# Tuning a minibinder against Immunity protein 70

The starting design is a 91-residue minibinder that rests two helices against the strands and loops of its target, the bacterial Immunity protein 70. All structures and binding outcomes here are predictions, with no experimental measurements behind them.

Target sequence: MAVGLKVKFNWYQIGESELLYSFFSTIAYNLENNIWGSKFPTIMIDLYQGKVDVDKLQFVEQELQTIRNELSLLPVNKLIWNIDDLSKMPPWGTNISKDIRNLSDYYVTSDGNNLLDVLFKAINKAKELKSYLEISSI

Starting binder: DDEEEEEELYEVFEEALEEMIEAAASGKSPDRAFLQFKGTLKVLAEYSEEFQRLREKIEAAPSLETAIRVLRRFLDEEDEYAEELRRVFLN

In silico complex, binder last:
């Protein structure tokens, strides 16, 4: 099932839901000491549940800036494919582009963009339109 | 009102076209560049019968090349984006 971000009439492609769950899993495990939402509640609770209201857009942006910085300090072998089963690995294993140097580069959307860049773009559009941001599937 | 909504829908459409063209021109594979555009068109189709008809034609196309030709016809062939689509996707 393909997921993406929707802001009013705008669509931002992400890809498979498993990839997005890995993004959340990696944050929870590495940046939150495996205590889901303890440091980044707007990302890990509001966005994870599918919607960030207008009044939380500045918080989700601030959290994402911190997440990007902290992920950039982690090597790709710290990724967590599924926090519910740490033995699970991505379907491509370790076969990744040499351009992916750290976890801030690791998550790439199905249309070829850095997931963090796409999230910031959607958040900025939501702020511009004064609209909520949602995760949606099409 | 309906006029303002229609204008906003068309602005989203044009922005998506521009982004698709720029992505393909900068080296992204044509199929990947088109994928994001198709997602946007699906959202627009929820709010506009005109975009719904366009989406149906694009989904029925047997190839990316045919889908781009459908899109160019929708835009009027003299449109600046229609020429860029030809240059980037059909050349």
């Amino acid at each position: 099932m393909a997921v993406g971000l929707k802001v009013k009439f705008n669509w931002y492609q992400i890809g498979e839901s498993e990839l997005l769950y890995s993004f959340f899993s990696t944050i929870a495990y590495n940046l939150e000491n495996n205590i889901w939402g303890s440091k980044f509640p707007t990302i890990m609770i509001d966005l994870y549940q599918g919607k960030v209201d207008v009044d939380k857009l500045q918080f989700v942006e601030q959290e994402l800036q911190t997440i990007r910085n902290e992920l950039s300090l982690l090597p790709v072998n710290k990724l967590i494919w599924n926090i519910d089963d740490l033995s699970k690995m991505p379907p491509w294993g370790t076969n990744i582009s040499k351009d992916i140097r750290n976890l801030s580069d690791y998550y790439v959307t199905s249309d070829g963009n850095n997931l963090l860049d796409v999230l910031f773009k959607a958040i900025n559009k939501a702020k511009e339109l004064k609209s909520y941001l949602e995760i949606s599937s099409i | 009102d309906d006029e303002e909504e229609e204008e906003e829908l068309y602005e989203v459409f044009e922005e998506a076209l521009e982004e698709m063209i720029e992505a393909a021109a900068s080296g992204k594979s044509p199929d990947r560049a088109f994928l994001q555009f198709k997602g946007t068109l699906k959202v627009l189709a929820e709010y506009s019968e005109e975009f719904q008809r366009l989406r149906e034609k694009i989904e029925a196309a047997p190839s990316l090349e045919t889908a781009i030709r459908v899109l160019r016809r929708f835009l009027d062939e003299e449109d600046e984006y229609a020429e860029e689509l030809r240059r980037v996707f059909l050349n």

Binder residues Glu5, Glu8, Leu9 and Val12 on helix 1 join Val43 and Tyr47 on helix 2 around the target's Phe9. Helix 2 also lies against target Trp11, Gln13, Asp111 and Ile138. Salt bridges link binder Glu8, Glu15, Glu19 and Glu46 to target Lys8, Lys125, Lys121 and Lys6, respectively.

Each design is compared with the parent sequence, meaning the best one so far.

## Design 1: E19R and L35F

Binder Glu19, on helix 1, pairs with target Lys121, while Leu35, on helix 2, rests against target Gln13, Ser110 and Asp111. Together, the mutations are predicted to impair binding severely.

The binder can no longer be placed reliably. Arginine may repel Lys121, and phenylalanine may be too bulky for its site, but their effects cannot be separated.

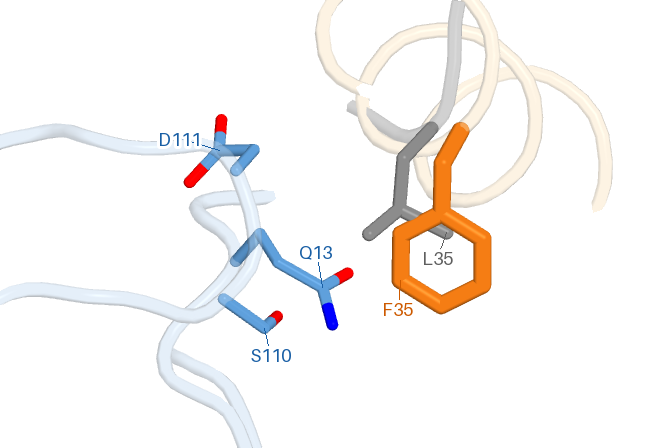
L35F overlaid on the parent's pose, with the old side chain gray, the new one orange, and target Gln13, Ser110 and Asp111 blue. Throughout, dashed lines are the polar contacts of just the one model drawn; the discussion ignores those that don't recur across predictions.

## Design 2: V12A

On helix 1, binder Val12 touches the target's Phe9 and Asn10. Trimming it to alanine is expected to hurt binding.

Ala12 reaches only Phe9. Elsewhere, binder Glu8 loses its packing against target Lys8, and binder Gln36 loses its packing against Trp11 and its hydrogen bond to the Gln13 backbone. Valine's extra bulk probably helps seat both helices.

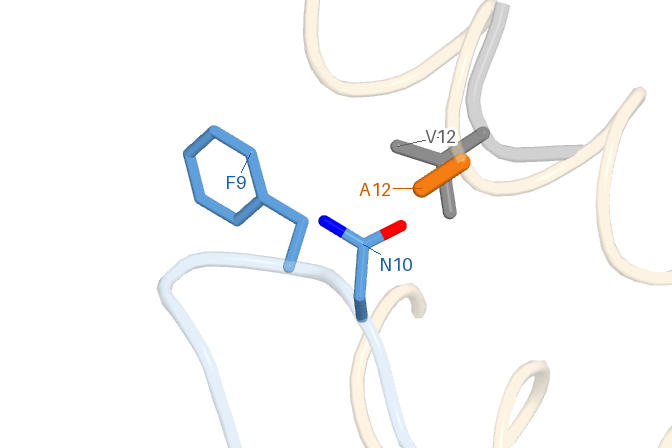
V12A beside target Phe9 and Asn10.

## Design 3: L35N and V43W

Both positions lie on binder helix 2, where Leu35 meets target Gln13, Ser110 and Asp111, and Val43 meets target Phe9 and Trp11. Predicted binding is greatly reduced.

No dependable arrangement of the complex emerges. Tryptophan could crowd the target's aromatic rings, while asparagine gives up leucine's nonpolar surface. Either or both may be responsible.

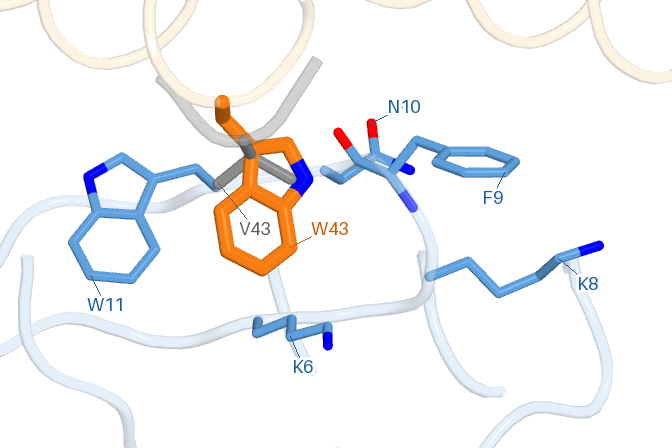
V43W among target Lys6, Lys8, Phe9, Asn10 and Trp11.

## Design 4: Q36N

Binder Gln36, on helix 2, hydrogen-bonds to the target backbone at Trp11 and Gln13 and leans on Trp11 and Asp111. With asparagine, predicted binding is essentially unchanged, and the parent sequence stays.

Asn36 keeps the Gln13 backbone bond and now packs against that residue, giving up the contacts with Trp11 and Asp111. The shorter amide seems to do enough.

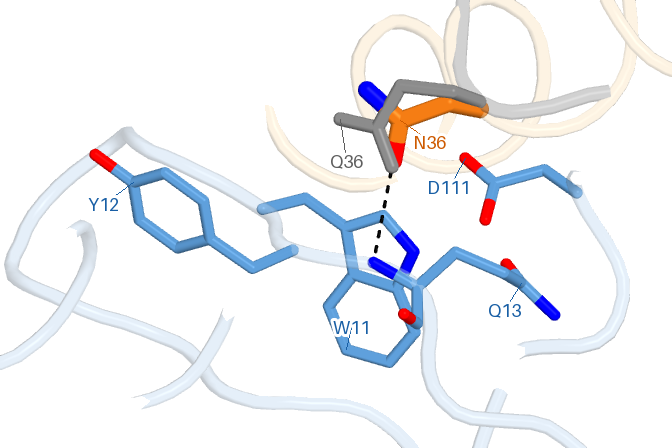
Q36N with target Trp11, Tyr12, Gln13 and Asp111.

## Design 5: L44D and Y47D

On binder helix 2, Leu44 only grazes target Phe9, whereas Tyr47 lies against it and hydrogen-bonds to target Lys6. The pair of aspartates is predicted to weaken binding drastically.

The binder's position becomes uncertain. Charged groups are costly to shield from water, so they probably make poor neighbors for Phe9, though neither mutation can be singled out.

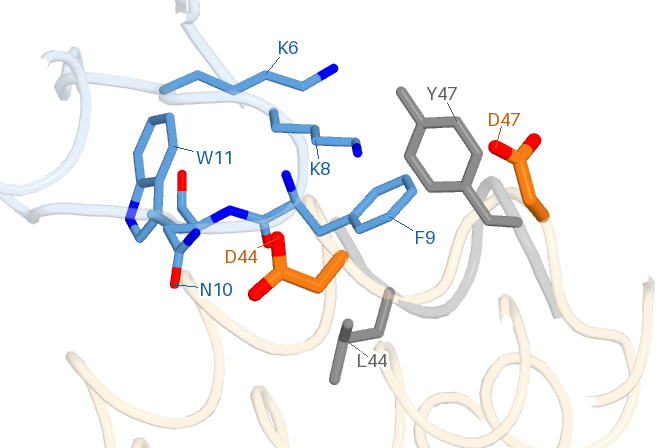
L44D and Y47D overlaid on the parent's pose, near target Lys6, Phe9 and Trp11.

## Design 6: L44A

This time binder Leu44, with its glancing contact to target Phe9, changes alone. Alanine is expected to reduce affinity.

Ala44 has no consistent contact with the target. Farther away, binder Glu15 loses its salt bridge to Lys125, binder Lys28 its hydrogen bond to Asn113, and binder Gln36 its packing against Trp11. Leucine may support the helix arrangement that positions these residues.

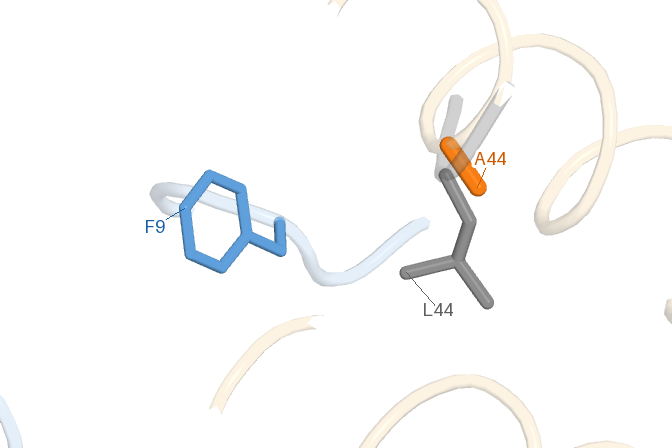
L44A near target Phe9.

## Design 7: Y47I

Binder Tyr47 offers packing to target Phe9 and a hydrogen bond to target Lys6. Isoleucine in its place is predicted to impair binding heavily.

The model finds no convincing placement for the binder. Isoleucine has neither tyrosine's ring nor its hydroxyl, which suggests that being hydrophobic is not enough here.

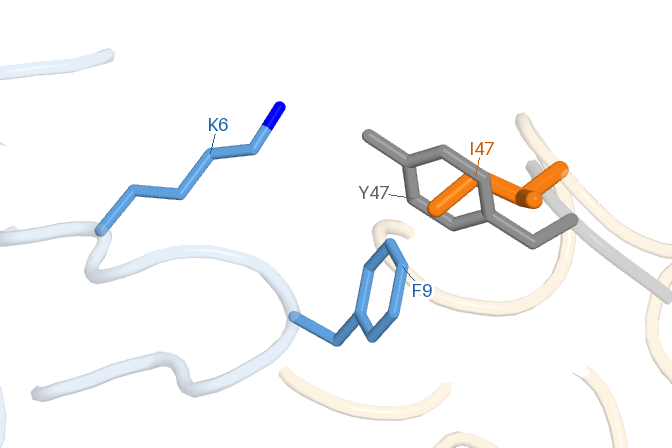
Y47I with target Lys6 and Phe9.

## Design 8: E8F

From helix 1, binder Glu8 forms a salt bridge with target Lys8 and lies along both Lys8 and Phe9. With phenylalanine, predicted binding is sharply reduced.

The complex is too uncertain for new contacts to be read. A plausible cause is the loss of the charge pair, for which an aromatic ring appears to be no substitute.

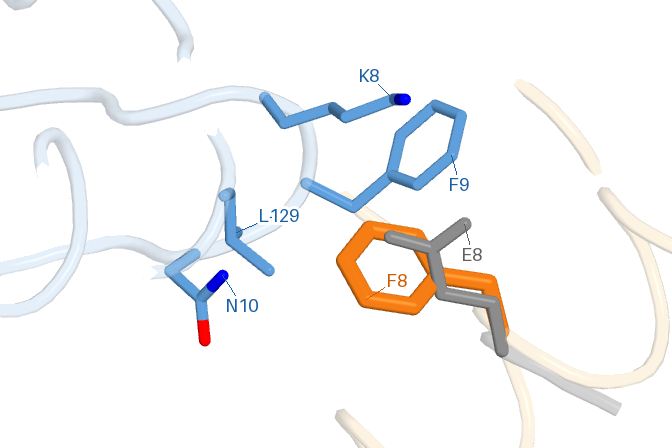
E8F with target Lys8, Phe9, Asn10 and Leu129.

## Design 9: K42D and Y47L

Binder Lys42, on helix 2, touches the target's terminal Ile138 and hydrogen-bonds to its backbone, while binder Tyr47 engages target Lys6 and Phe9. This combination is expected to hurt binding badly.

Again, no clear binding mode appears. Losing tyrosine could be enough, given Design 7, although aspartate might also sit poorly near the end of the target chain.

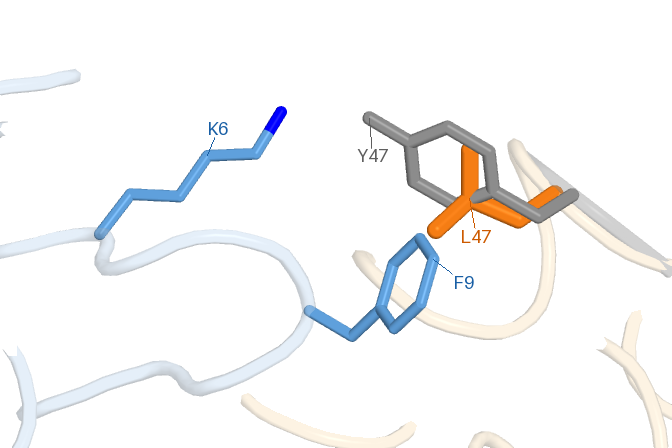
Y47L overlaid on the parent's pose, beside target Lys6 and Phe9.

## Design 10: R32K and K42Q

Along binder helix 2, Arg32 rests on target Asp111, and Lys42 meets target Ile138 through packing and a backbone hydrogen bond. The two mutations are predicted to improve binding, and both enter the parent sequence.

Lys32 still touches Asp111, and Gln42 still touches Ile138 but lacks the hydrogen bond. These contacts do not explain the gain, and neither mutation can take the credit alone.

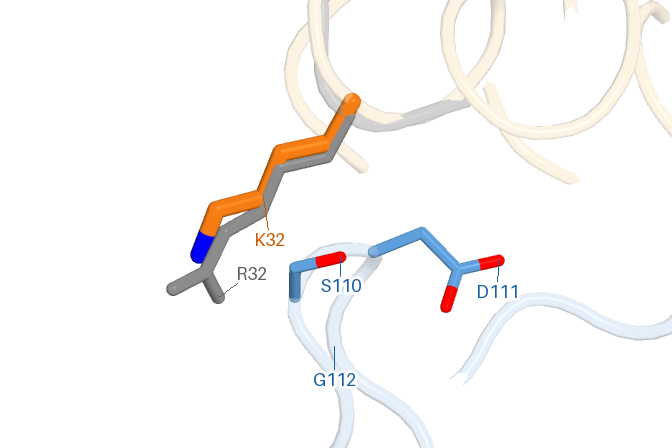
R32K beside target Ser110, Asp111 and Gly112.

## Design 11: V12A

In the new parent sequence, binder Val12 still contacts target Phe9 and Asn10. Alanine is predicted to weaken binding here too.

The Asn10 contact disappears, as do binder Glu8's packing against target Lys8 and binder Gln36's bond to the target's Gln13 backbone. The repeated pattern supports the idea that valine steadies the wider interface.

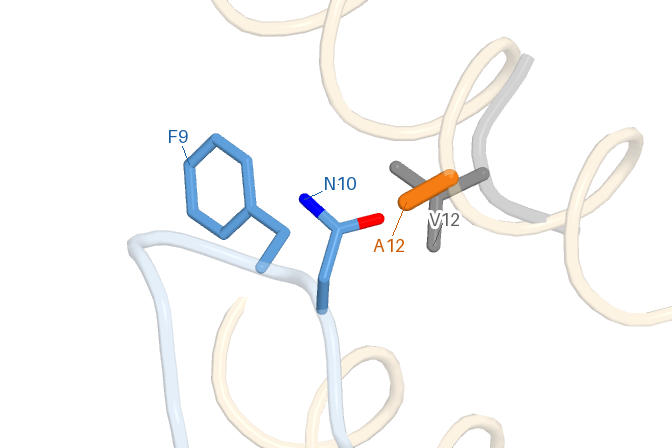
V12A next to target Phe9 and Asn10.

## Design 12: L9I

Binder Leu9 is one of the helix 1 residues surrounding target Phe9. Swapping it for isoleucine leaves predicted binding about the same, so the mutation is not kept.

Ile9 also touches Phe9. The site appears to accept either branching pattern in a nonpolar side chain of this size.

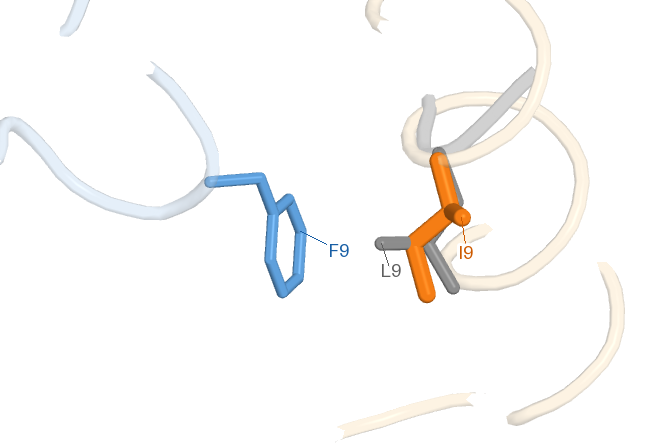
L9I beside target Phe9.

## Design 13: G39L

Binder Gly39, on helix 2, makes only faint contact with target Trp11 and Ile138. Introducing leucine is expected to reduce affinity greatly.

Leu39 reaches target Trp11, Gln13 and Ile138, but binder Leu35 loses its hold on Gln13 and Ser110. Glycine probably lets the helix lie close to the target, with leucine acting as a wedge. New contacts can come at the expense of existing ones.

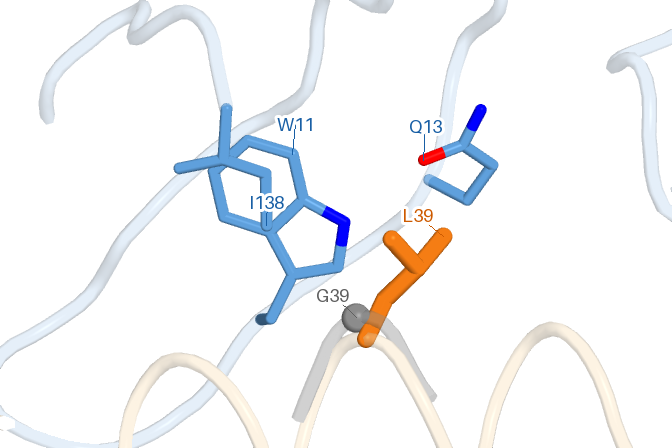
G39L among target Trp11, Gln13 and Ile138.

## Design 14: V43A

In the current parent sequence, binder Val43 nestles against target Lys6, Phe9 and Trp11. Alanine is predicted to impair binding severely.

No trustworthy pose remains, perhaps because alanine leaves a gap in the middle of the interface. Design 3 hints that a much larger residue also fits poorly, although it carries a second mutation.

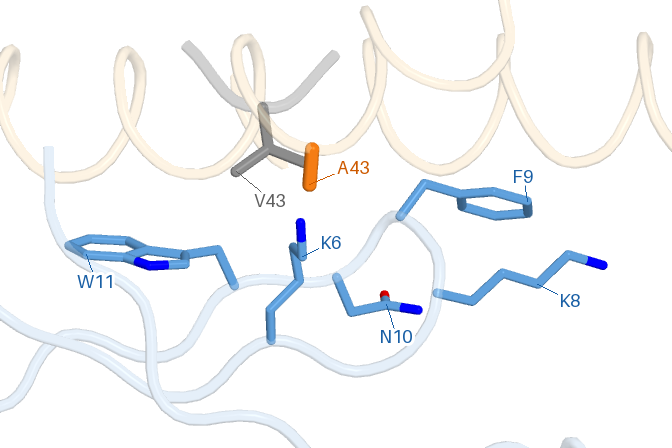
V43A among target Lys6, Lys8, Phe9, Asn10 and Trp11.

## Design 15: E8V

Valine replaces binder Glu8, which touches target Phe9 and both packs and pairs with target Lys8. Predicted binding is much reduced.

Val8 retains the Phe9 contact but no longer engages Lys8. Both a small and a large nonpolar replacement fare poorly, pointing to the salt bridge as the likely reason glutamate suits this position.

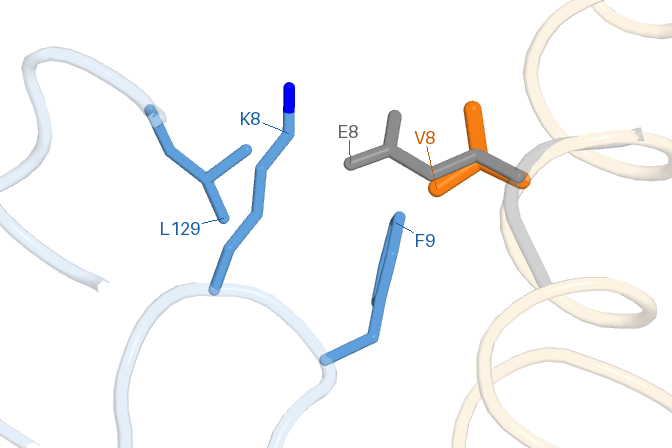
E8V with target Lys8, Phe9 and Leu129.

## Design 16: E6L and V12A

On binder helix 1, Glu6 has no lasting contact with the target, while Val12 meets target Phe9 and Asn10. Changing both is expected to hurt binding.

Leu6 gains no stable contact, Ala12 touches only Phe9, and binder Glu8 again loses its packing against target Lys8. V12A alone could account for the result, with no sign that E6L compensates.

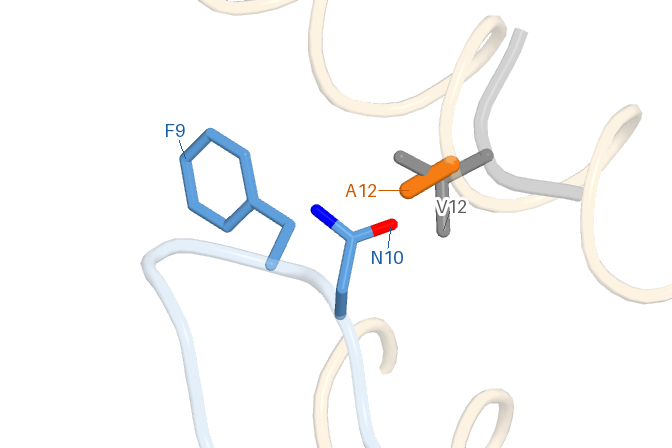
V12A with target Phe9 and Asn10.

## Design 17: L35I

Binder Leu35 sits against target Gln13, on a strand, and Ser110 and Asp111, in a loop. Isoleucine is predicted to strengthen binding, and L35I joins the parent sequence.

Ile35 keeps Gln13 and Asp111 but lets go of Ser110. Branching closer to the backbone may suit this spot, though the contacts alone do not explain the improvement.

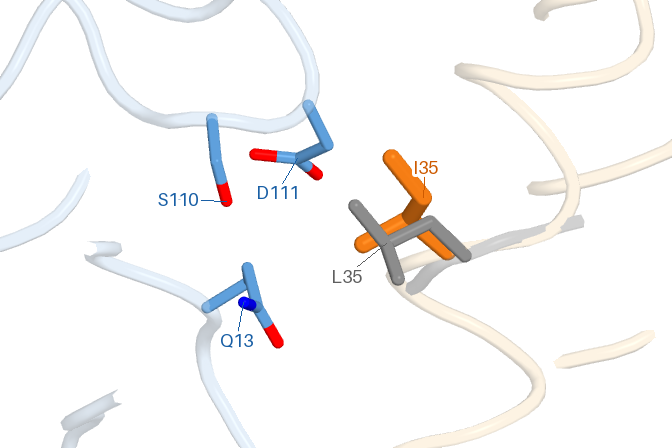
L35I with target Gln13, Ser110 and Asp111.

## Design 18: L9I

With Ile35 in place, binder Leu9 continues to rest on target Phe9. Isoleucine is expected to make little difference to affinity, and the parent sequence keeps its leucine.

Ile9 preserves the Phe9 contact, again suggesting that the two side chains do much the same job.

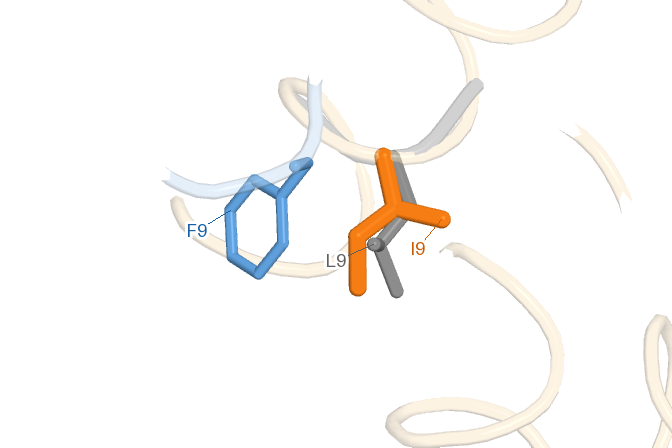
L9I next to target Phe9.

## What this target wants from a binder

The best design overall is Design 17, which carries R32K, L35I and K42Q. It is predicted to bind better than the starting design, and its interface is modelled with confidence.

Final binder: DDEEEEEELYEVFEEALEEMIEAAASGKSPDKAFIQFKGTLQVLAEYSEEFQRLREKIEAAPSLETAIRVLRRFLDEEDEYAEELRRVFLN

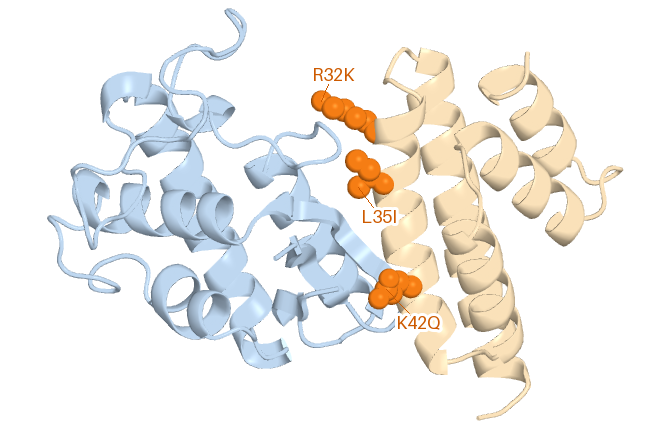
The final complex, with the target pale blue, the binder pale orange, and side chains that differ from the start as orange spheres.

The predictions favor a close, largely nonpolar fit around the target's Phe9. On the binder, that means valine at 12 and 43, leucine or isoleucine at 9, and tyrosine at 47, where it can also hydrogen-bond to target Lys6. Leucine is preferred to alanine at 44, apparently as structural support.

Around this patch, the favored design answers target lysines with glutamates. The evidence is strongest for binder Glu8 opposite Lys8. Binder Glu19 and Glu46 keep their salt bridges to Lys121 and Lys6, although neither is changed in isolation.

Along binder helix 2, the predictions prefer isoleucine at 35 and glycine at 39, and accept either glutamine or asparagine at 36 to bond with the target backbone. Lysine at 32 and glutamine at 42 are favored as a pair.

The changes predicted to weaken binding show what to avoid: shrinking binder Val12, Val43 or Leu44 to alanine, adding bulk at Gly39, making Glu8 nonpolar, or trading Tyr47 for an aliphatic side chain.